# Shaping a minibinder for a Bacteroidota host attachment protein

The starting design is a 70-residue minibinder that lays a strand and a helix against its target, a host attachment protein from Bacteroidota. All structures and binding effects here come from computation, not from experiment.

Target sequence (possibly one domain of the protein): MKNIGLWLDTHKAYLITLTGLEATIERIDSEVETRERIPGEGDDQTRFKGGFGTQFVDHERTKEARVNNQKKEYFHRLTDEIMNADNIYIFGPAETKIDFKNHLESNKELFKKVVAIETADSMTENQLKAKVLAFFR

Starting binder: GVYPEDGAIVVEAPKDGRLRYVRAYVKPDGDNYVIYFYNDNGRKLSEIIPKATEAEAKSIAIRIAAVELQ

A model of the two together, with the target as the first chain:
């Protein structure tokens, strides 16, 4: 029986794996850019050549597409980490937790293994371990 | 300890020279139960939707409330 906890936000996740009365914890970093970039930052100077106004729009759309792809990659990595679990306890802030729940719903066999969902802000690693141990006790 | 009071599960422990407590409420939500946790100042701490029967949800509530007291 493999019981795990997964706490996540858009920046990072903590994977808590139970071994008897003990818990181990692993941090998984997201490459998702959650902080707004300052326009014109760096050397590029945001110059447009030849009246390509659409080039400016394409630049902003390219940044949005990159963030969306980063989020998909992040969720795919998390899914791979939890694929072999028997029971999964998910927690985190409401928005990211819901997004990940929606991602998992396309994999019905894995989604059936989600045994609890908790809305919770940031916690220490010791608090995460204690909660997962207490839940599955 | 745990005290039934107004349908709440109350878990308490001494801390810093006074008795502190967490209240947990187990309420139906469709086919499931939601567990709400509040501190002794009435502030909401968290909520959990377990895949559980009512009896299982109450057991979870007691165990998680004890963690929330830390």
């Amino acid at each position: 029986m493999k019981n795990i906890g997964l706490w996540l936000d858009t920046h990072k996740a903590y994977l808590i794996t139970l071994t008897g009365l003990e818990a181990t914890i692993e941090r998984i970093d997201s490459e998702v850019e959650t902080r707004e970039r300052i326009p014109g930052e760096g050397d590029d100077q945001t110059r447009f050549k030849g009246g390509f106004g659409t080039q400016f729009v394409d630049h902003e759309r390219t940044k949005e597409a990159r963030v969306n792809n980063q989020k998909k990659e992040y969720f795919h990595r998390l899914t791979d980490e939890i694929m072999n679990a028997d029971n999964i306890y998910i927690f985190g802030p409401a928005e990211t937790k819901i997004d990940f729940k929606n991602h998992l719903e396309s994999n019905k066999e894995l989604f059936k293994k989600v045994v609890a969902i908790e809305t919770a802000d940031s916690m220490t690693e010791n608090q995460l371990k204690a909660k997962v141990l207490a839940f599955f006790r | 300890g745990v005290y039934p009071e107004d349908g709440a599960i109350v878990v308490e422990a001494p801390k810093d020279g006074r008795l502190r407590y967490v209240r947990a409420y187990v309420k139906p939500d469709g086919d499931n139960y939601v567990i709400y946790f509040y501190n002794d100042n009435g502030r909401k701490l968290s909520e959990i939707i377990p895949k559980a029967t009512e009896a299982e949800a109450k057991s979870i509530a007691i165990r998680i409330a004890a963690v929330e007291l830390q």

The binder's fifth strand pairs with a target strand: E47 and I49 make backbone hydrogen bonds with the target's T119 and I117, and K51, in the following loop, continues the pairing to the target's V115. Alongside, the binder's helix sets I60, R63, I64 and V67 against a target helix carrying A130, K131, A134 and F135. The binder's E68 forms a salt bridge with that K131 but also lies near the like-charged E118 of the target. This design is the first running best.

## Round 1: I49E

The binder's I49 pairs through its backbone with the target's I117. Glutamate has the same backbone, so does the side chain matter?

Result: I49E is expected to hurt badly, and no reliable bound arrangement emerges. Glutamate favors strands less than isoleucine does, which may unsettle the pairing in this particular design.

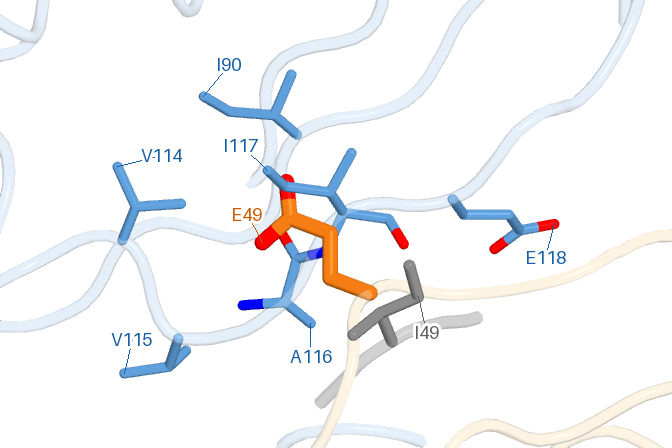
I49E laid onto the earlier pose, with the old side chain gray, the new one orange, and target residues, including V115, A116, I117 and E118, blue. Throughout, dashed lines are the polar contacts of just the one model drawn; the description keeps to bonds found in a majority of the models.

## Round 2: K51Q

The binder's K51 hydrogen-bonds to the target backbone at K112 and V115, and rests against V115. Can neutral glutamine do the same job?

Result: The variant is expected to be a far weaker binder and cannot be placed on the target with confidence. Exposed backbone carbonyls here may prefer a positively charged donor. The start remains the running best.

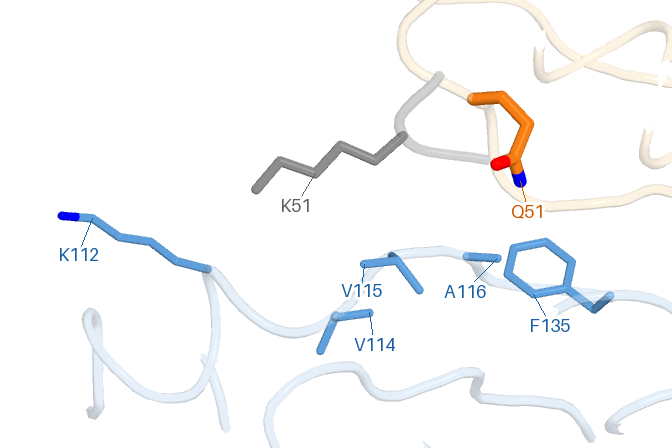
K51Q laid onto the earlier pose, near the target's K112, V114 and V115.

## Round 3: I64L

In the binder's helix, I64 lies against the target's K131, A134 and F135. What happens when leucine moves the side chain's branch one carbon outward?

Result: I64L is expected to help, and it joins the running best. L64 keeps K131 and F135 but leaves A134. On the binder's strand, S46 gains a hydrogen bond to the target's E118, and I48 reaches the target's Y89 and A116. In this setting, the new shape may let the strand settle closer.

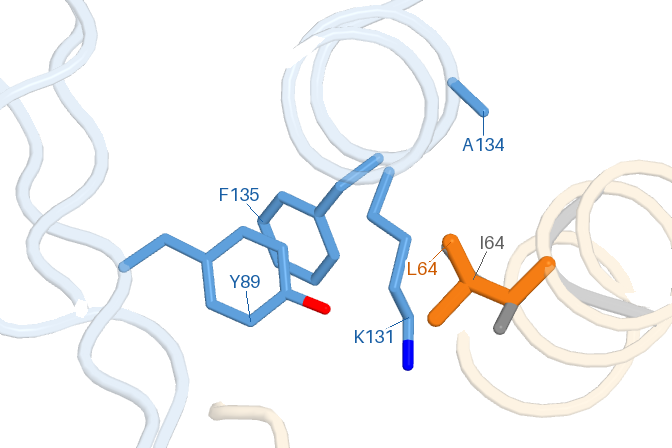
I64L beside the target's Y89, K131, A134 and F135.

## Round 4: I60E

One helical turn earlier, the binder's I60 touches the target's F135. How does glutamate fare there?

Result: Expect a far weaker binder, with no dependable model of the complex. The likely cost is burying a negative charge against a nonpolar ring, so I60 stays.

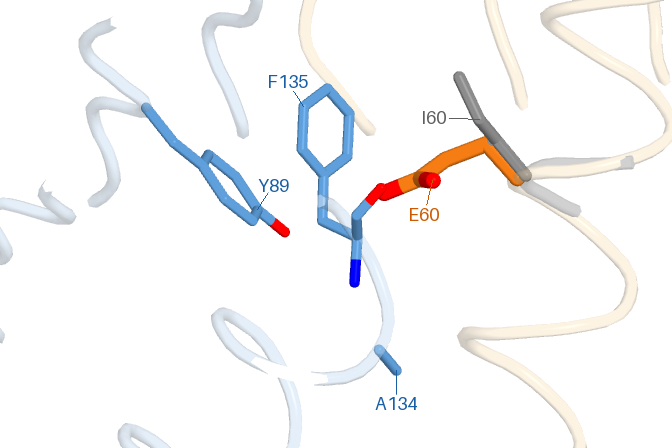
I60E laid onto the earlier pose, near the target's Y89, A134 and F135.

## Round 5: P50V

The binder's P50, at the end of the pairing strand, also touches the target's F135. What follows from trading its rigid ring for valine?

Result: This variant is expected to be a stronger binder, making I64L+P50V the running best. V50 still meets F135. The binder's K51 loses contacts with the target's V114, and its E68 is no longer close to the target's E118. Valine probably suits the strand better while preserving the nonpolar contact.

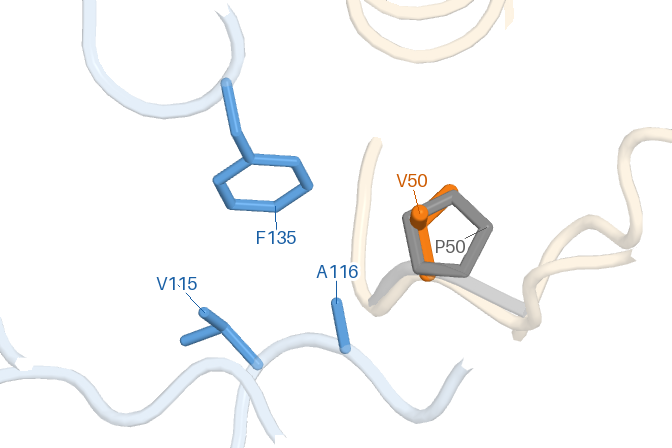
P50V beside the target's V115, A116 and F135.

## Round 6: I49E

The binder's I49 still pairs with the target's I117, now in a design carrying I64L+P50V. What does glutamate do in this setting?

Result: Predicted binding is about unchanged, and E49 keeps the backbone pairing. The substitution that was so costly in round 1 is tolerated, perhaps because the interface is now steadier, though the credit cannot be split between L64 and V50. The running best keeps I49.

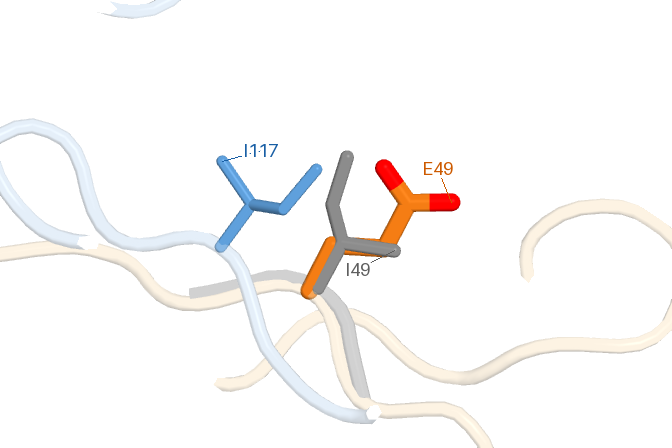
I49E opposite the target's I117.

## Round 7: Y36K

Y36, on the binder's fourth strand, has no lasting contact with the target. Does lysine there change anything?

Result: Y36K is expected to neither help nor hurt, and is not kept. K36 also makes no lasting contact, which probably explains the indifference. The binder's E68 drifts back toward the target's E118.

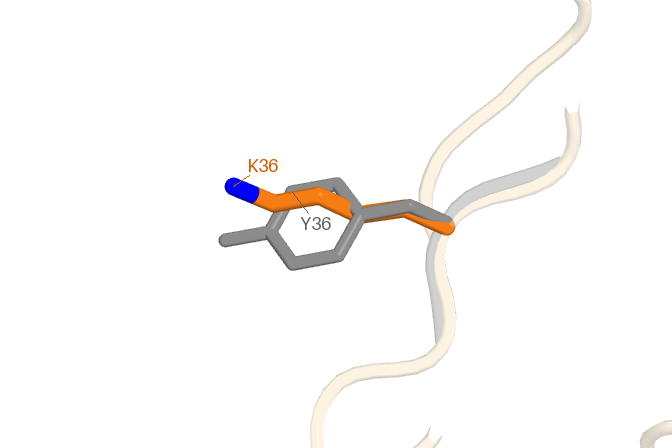
Y36K, with no target residue near enough to draw.

## Round 8: F37R

The binder's neighboring F37 likewise has no steady partner on the target. What about a long, positive arginine?

Result: The variant is expected to bind about as well, so F37 stays. R37 forms a salt bridge with the target's E118 but approaches its positive K131, while the binder's I48 loses its packing against the target's Y89, A116 and F135. Gains and losses plausibly cancel.

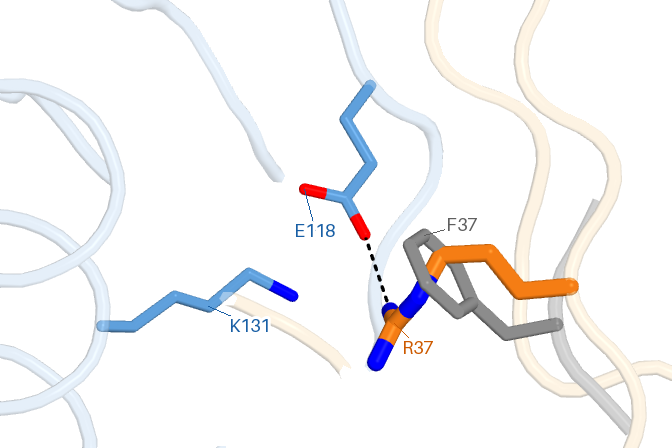
F37R beside the target's E118 and K131.

## Round 9: R63Y

The binder's R63 hydrogen-bonds to the target backbone at A134 and F135, and lies against A134 and the like-charged R137. Is uncharged tyrosine a better match?

Result: R63Y is expected to hurt severely and is dropped; no convincing bound pose appears. Arginine probably caps the free carbonyls at the end of the target helix, which a rigid ring with one hydroxyl would struggle to do.

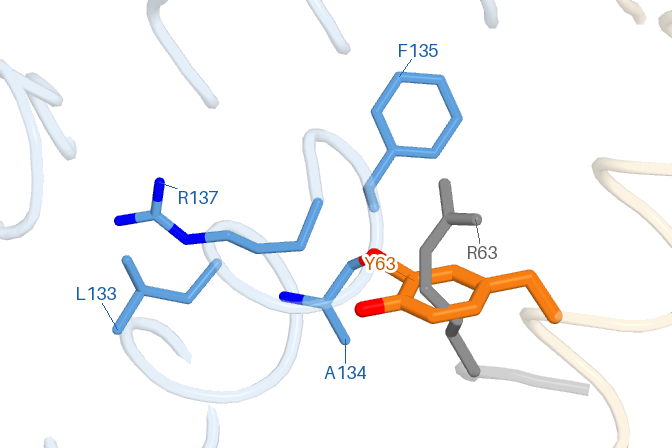
R63Y near the target's L133, A134, F135 and R137.

## Round 10: V67W

The binder's V67 sits against the target's A130 and K131. How does a much larger tryptophan compare?

Result: Little change in binding is expected, and V67 stays. W67 adds contact with the target's M123 and Q127, including a hydrogen bond to the Q127 backbone. However, the binder's V50 leaves the target's F135, and its E68 loses the salt bridge to K131, which may offset the added surface.

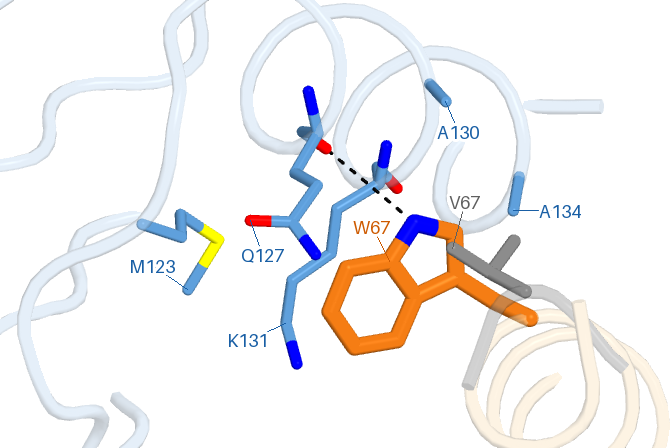
V67W among the target's M123, Q127, A130, K131 and A134.

## Round 11: K51R

The binder's K51 still bonds to the target backbone at K112 and V115. What if arginine supplies the positive charge?

Result: The expected effect is neutral, so K51 stays. R51 keeps the pairing and packing with V115, and bonds to the target backbone at F111 and V114 instead of K112. Together with K51Q, this suggests that a positive donor matters more than which carbonyl it reaches.

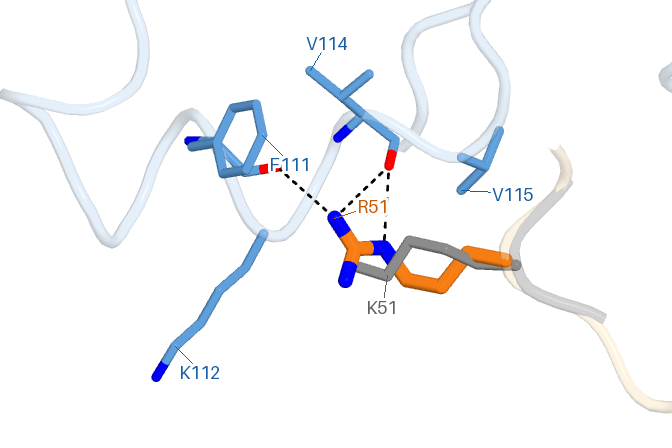
K51R beside the target's F111, K112, V114 and V115.

## Round 12: R63D

The binder's R63 bonds to the target backbone at A134 and F135 while sitting near the target's positive R137. What does reversing its charge do?

Result: The variant is expected to be a weaker binder and is set aside. D63 gains a salt bridge with R137 but loses the backbone bonds and packing, and the binder's E68 again nears the target's E118. The salt bridge apparently cannot replace the helix cap.

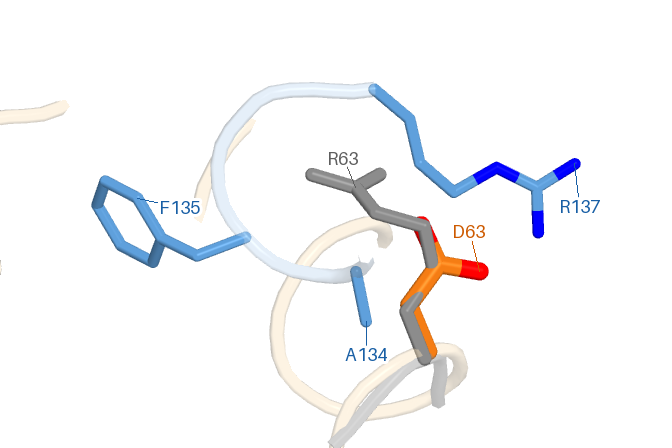
R63D beside the target's A134, F135 and R137.

## Round 13: D29E

D29, on the binder's third strand, makes no regular contact with the target. Does lengthening it by one carbon matter?

Result: Binding is expected to stay about level, and D29 is retained. E29 finds no steady partner either, so the mild change probably goes unfelt, although the binder's E68 moves near the target's E118.

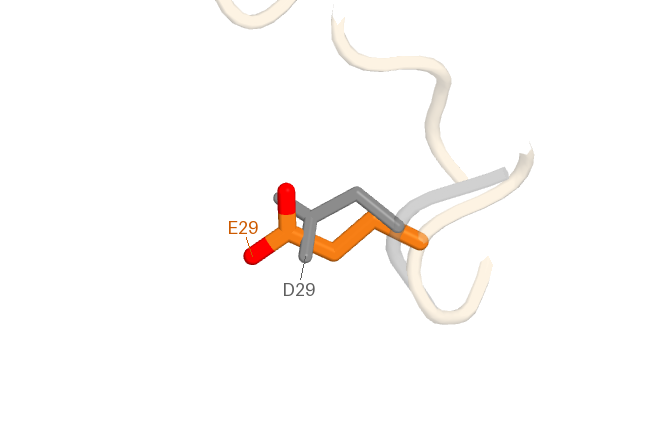
D29E, with no target residue close enough to show.

## Round 14: L64I

The binder's L64 rests against the target's K131 and F135. With V50 in place, what does a return to isoleucine do?

Result: The reversal is expected to make little difference, so L64 stays. I64 touches the same residues, though the binder's S46 loses its hydrogen bond to the target's E118, and its I48 leaves the target's A116 and F135. Leucine's earlier advantage seems to depend on context and may matter less once valine is in the strand.

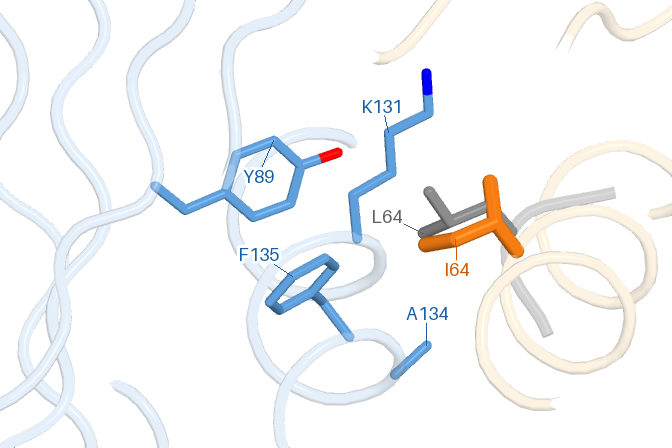
L64I beside the target's Y89, K131, A134 and F135.

## Round 15: R63G

The binder's R63 engages the target's A134, F135 and R137. Glycine removes the side chain, like charge included. Which way does the balance tip?

Result: R63G is expected to hurt and is not kept. G63 only grazes A134. Tyrosine, aspartate and glycine all fall short, which suggests that arginine's reach and hydrogen bonds outweigh any repulsion from R137.

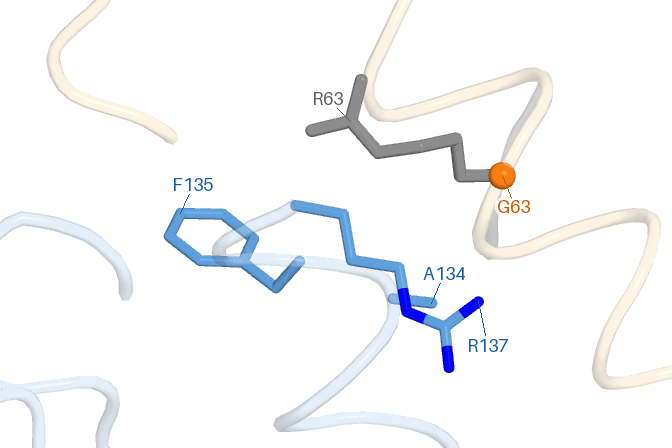
R63G near the target's A134, F135 and R137.

## Round 16: V67Y

The binder's V67 covers the target's A130 and K131. What does tyrosine's ring, with its hydroxyl, bring?

Result: A binder of similar strength is expected, and V67 remains. Y67 keeps those contacts, reaches the target's M123 and bonds to its Q127 backbone. The binder's L64 gains the target's A134, but its V50 loses the target's F135. As with tryptophan, extra bulk seems to trade one contact for another.

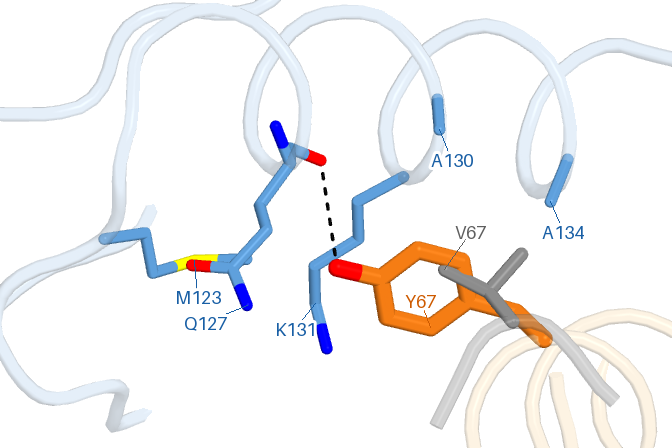
V67Y among the target's M123, Q127, A130, K131 and A134.

## Round 17: S46R

The binder's S46 touches and hydrogen-bonds to the target's E118. How does arginine fare opposite this acid?

Result: S46R is expected to hurt greatly and is discarded. The salt bridge with E118 forms, but R46 also nears the target's positive K131. The binder's E47 loses its backbone bond to the target's T119, while its I48 and V50 lose the target's Y89 and F135, respectively. New contacts from the binder's K51 and V67 to the target's F111 and A134 do not compensate. The long, charged side chain probably pries open this end of the strand pairing.

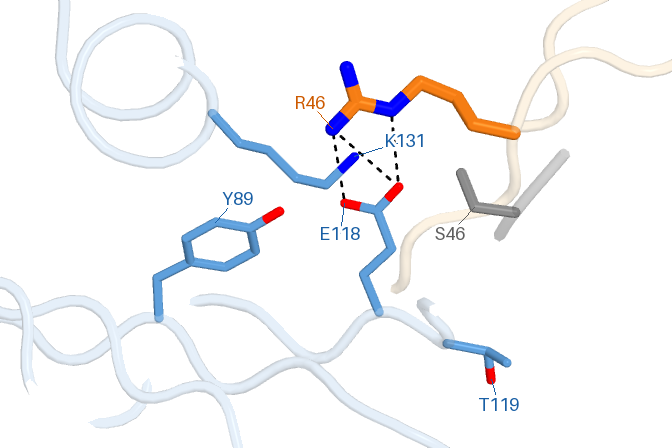
S46R beside the target's Y89, E118, T119 and K131.

## What this target wants from a binder

The overall best design is I64L+P50V. It is expected to be a far stronger binder than the start, and its interface is modelled with confidence.

Final binder: GVYPEDGAIVVEAPKDGRLRYVRAYVKPDGDNYVIYFYNDNGRKLSEIIVKATEAEAKSIAIRLAAVELQ

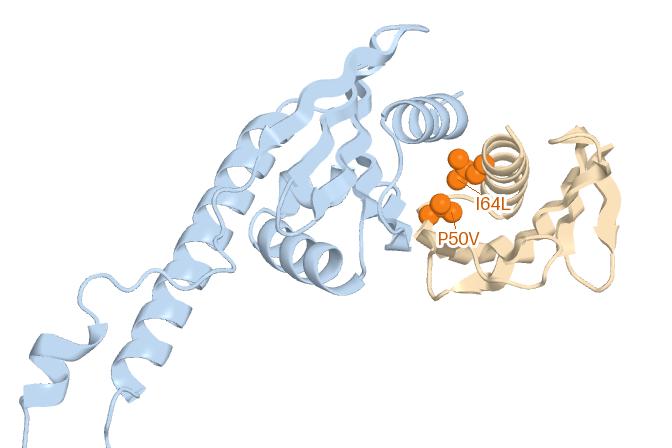
The final complex, with the target pale blue, the binder pale orange and the side chains of I64L+P50V as orange spheres.

The predictions favor a binder that preserves backbone pairing from its positions 47, 49 and 51 to the target's T119, I117 and V115. Along that stretch they favor small, polar serine at 46 facing the target's E118, valine over proline at 50, and lysine or arginine at 51. Isoleucine is the safer choice at 49, where tolerance of glutamate depends on the rest of the design.

They also favor a nonpolar cluster around the target's F135, built from the binder's I48, V50, I60 and L64, with isoleucine about as good at 64 once V50 is present. At the rim, the binder's R63 bonds to the end of the target helix, and its E68 pairs with the target's K131. Valine suffices at binder position 67, and the substitutions tried at 29, 36 and 37 bring no predicted gain.

The predictions argue against an acid at binder position 60, glutamine at 51, arginine at 46 and giving up arginine at 63. None of the new salt bridges improves predicted binding, and each comes with lost packing or backbone hydrogen bonds, so those are the contacts to protect first.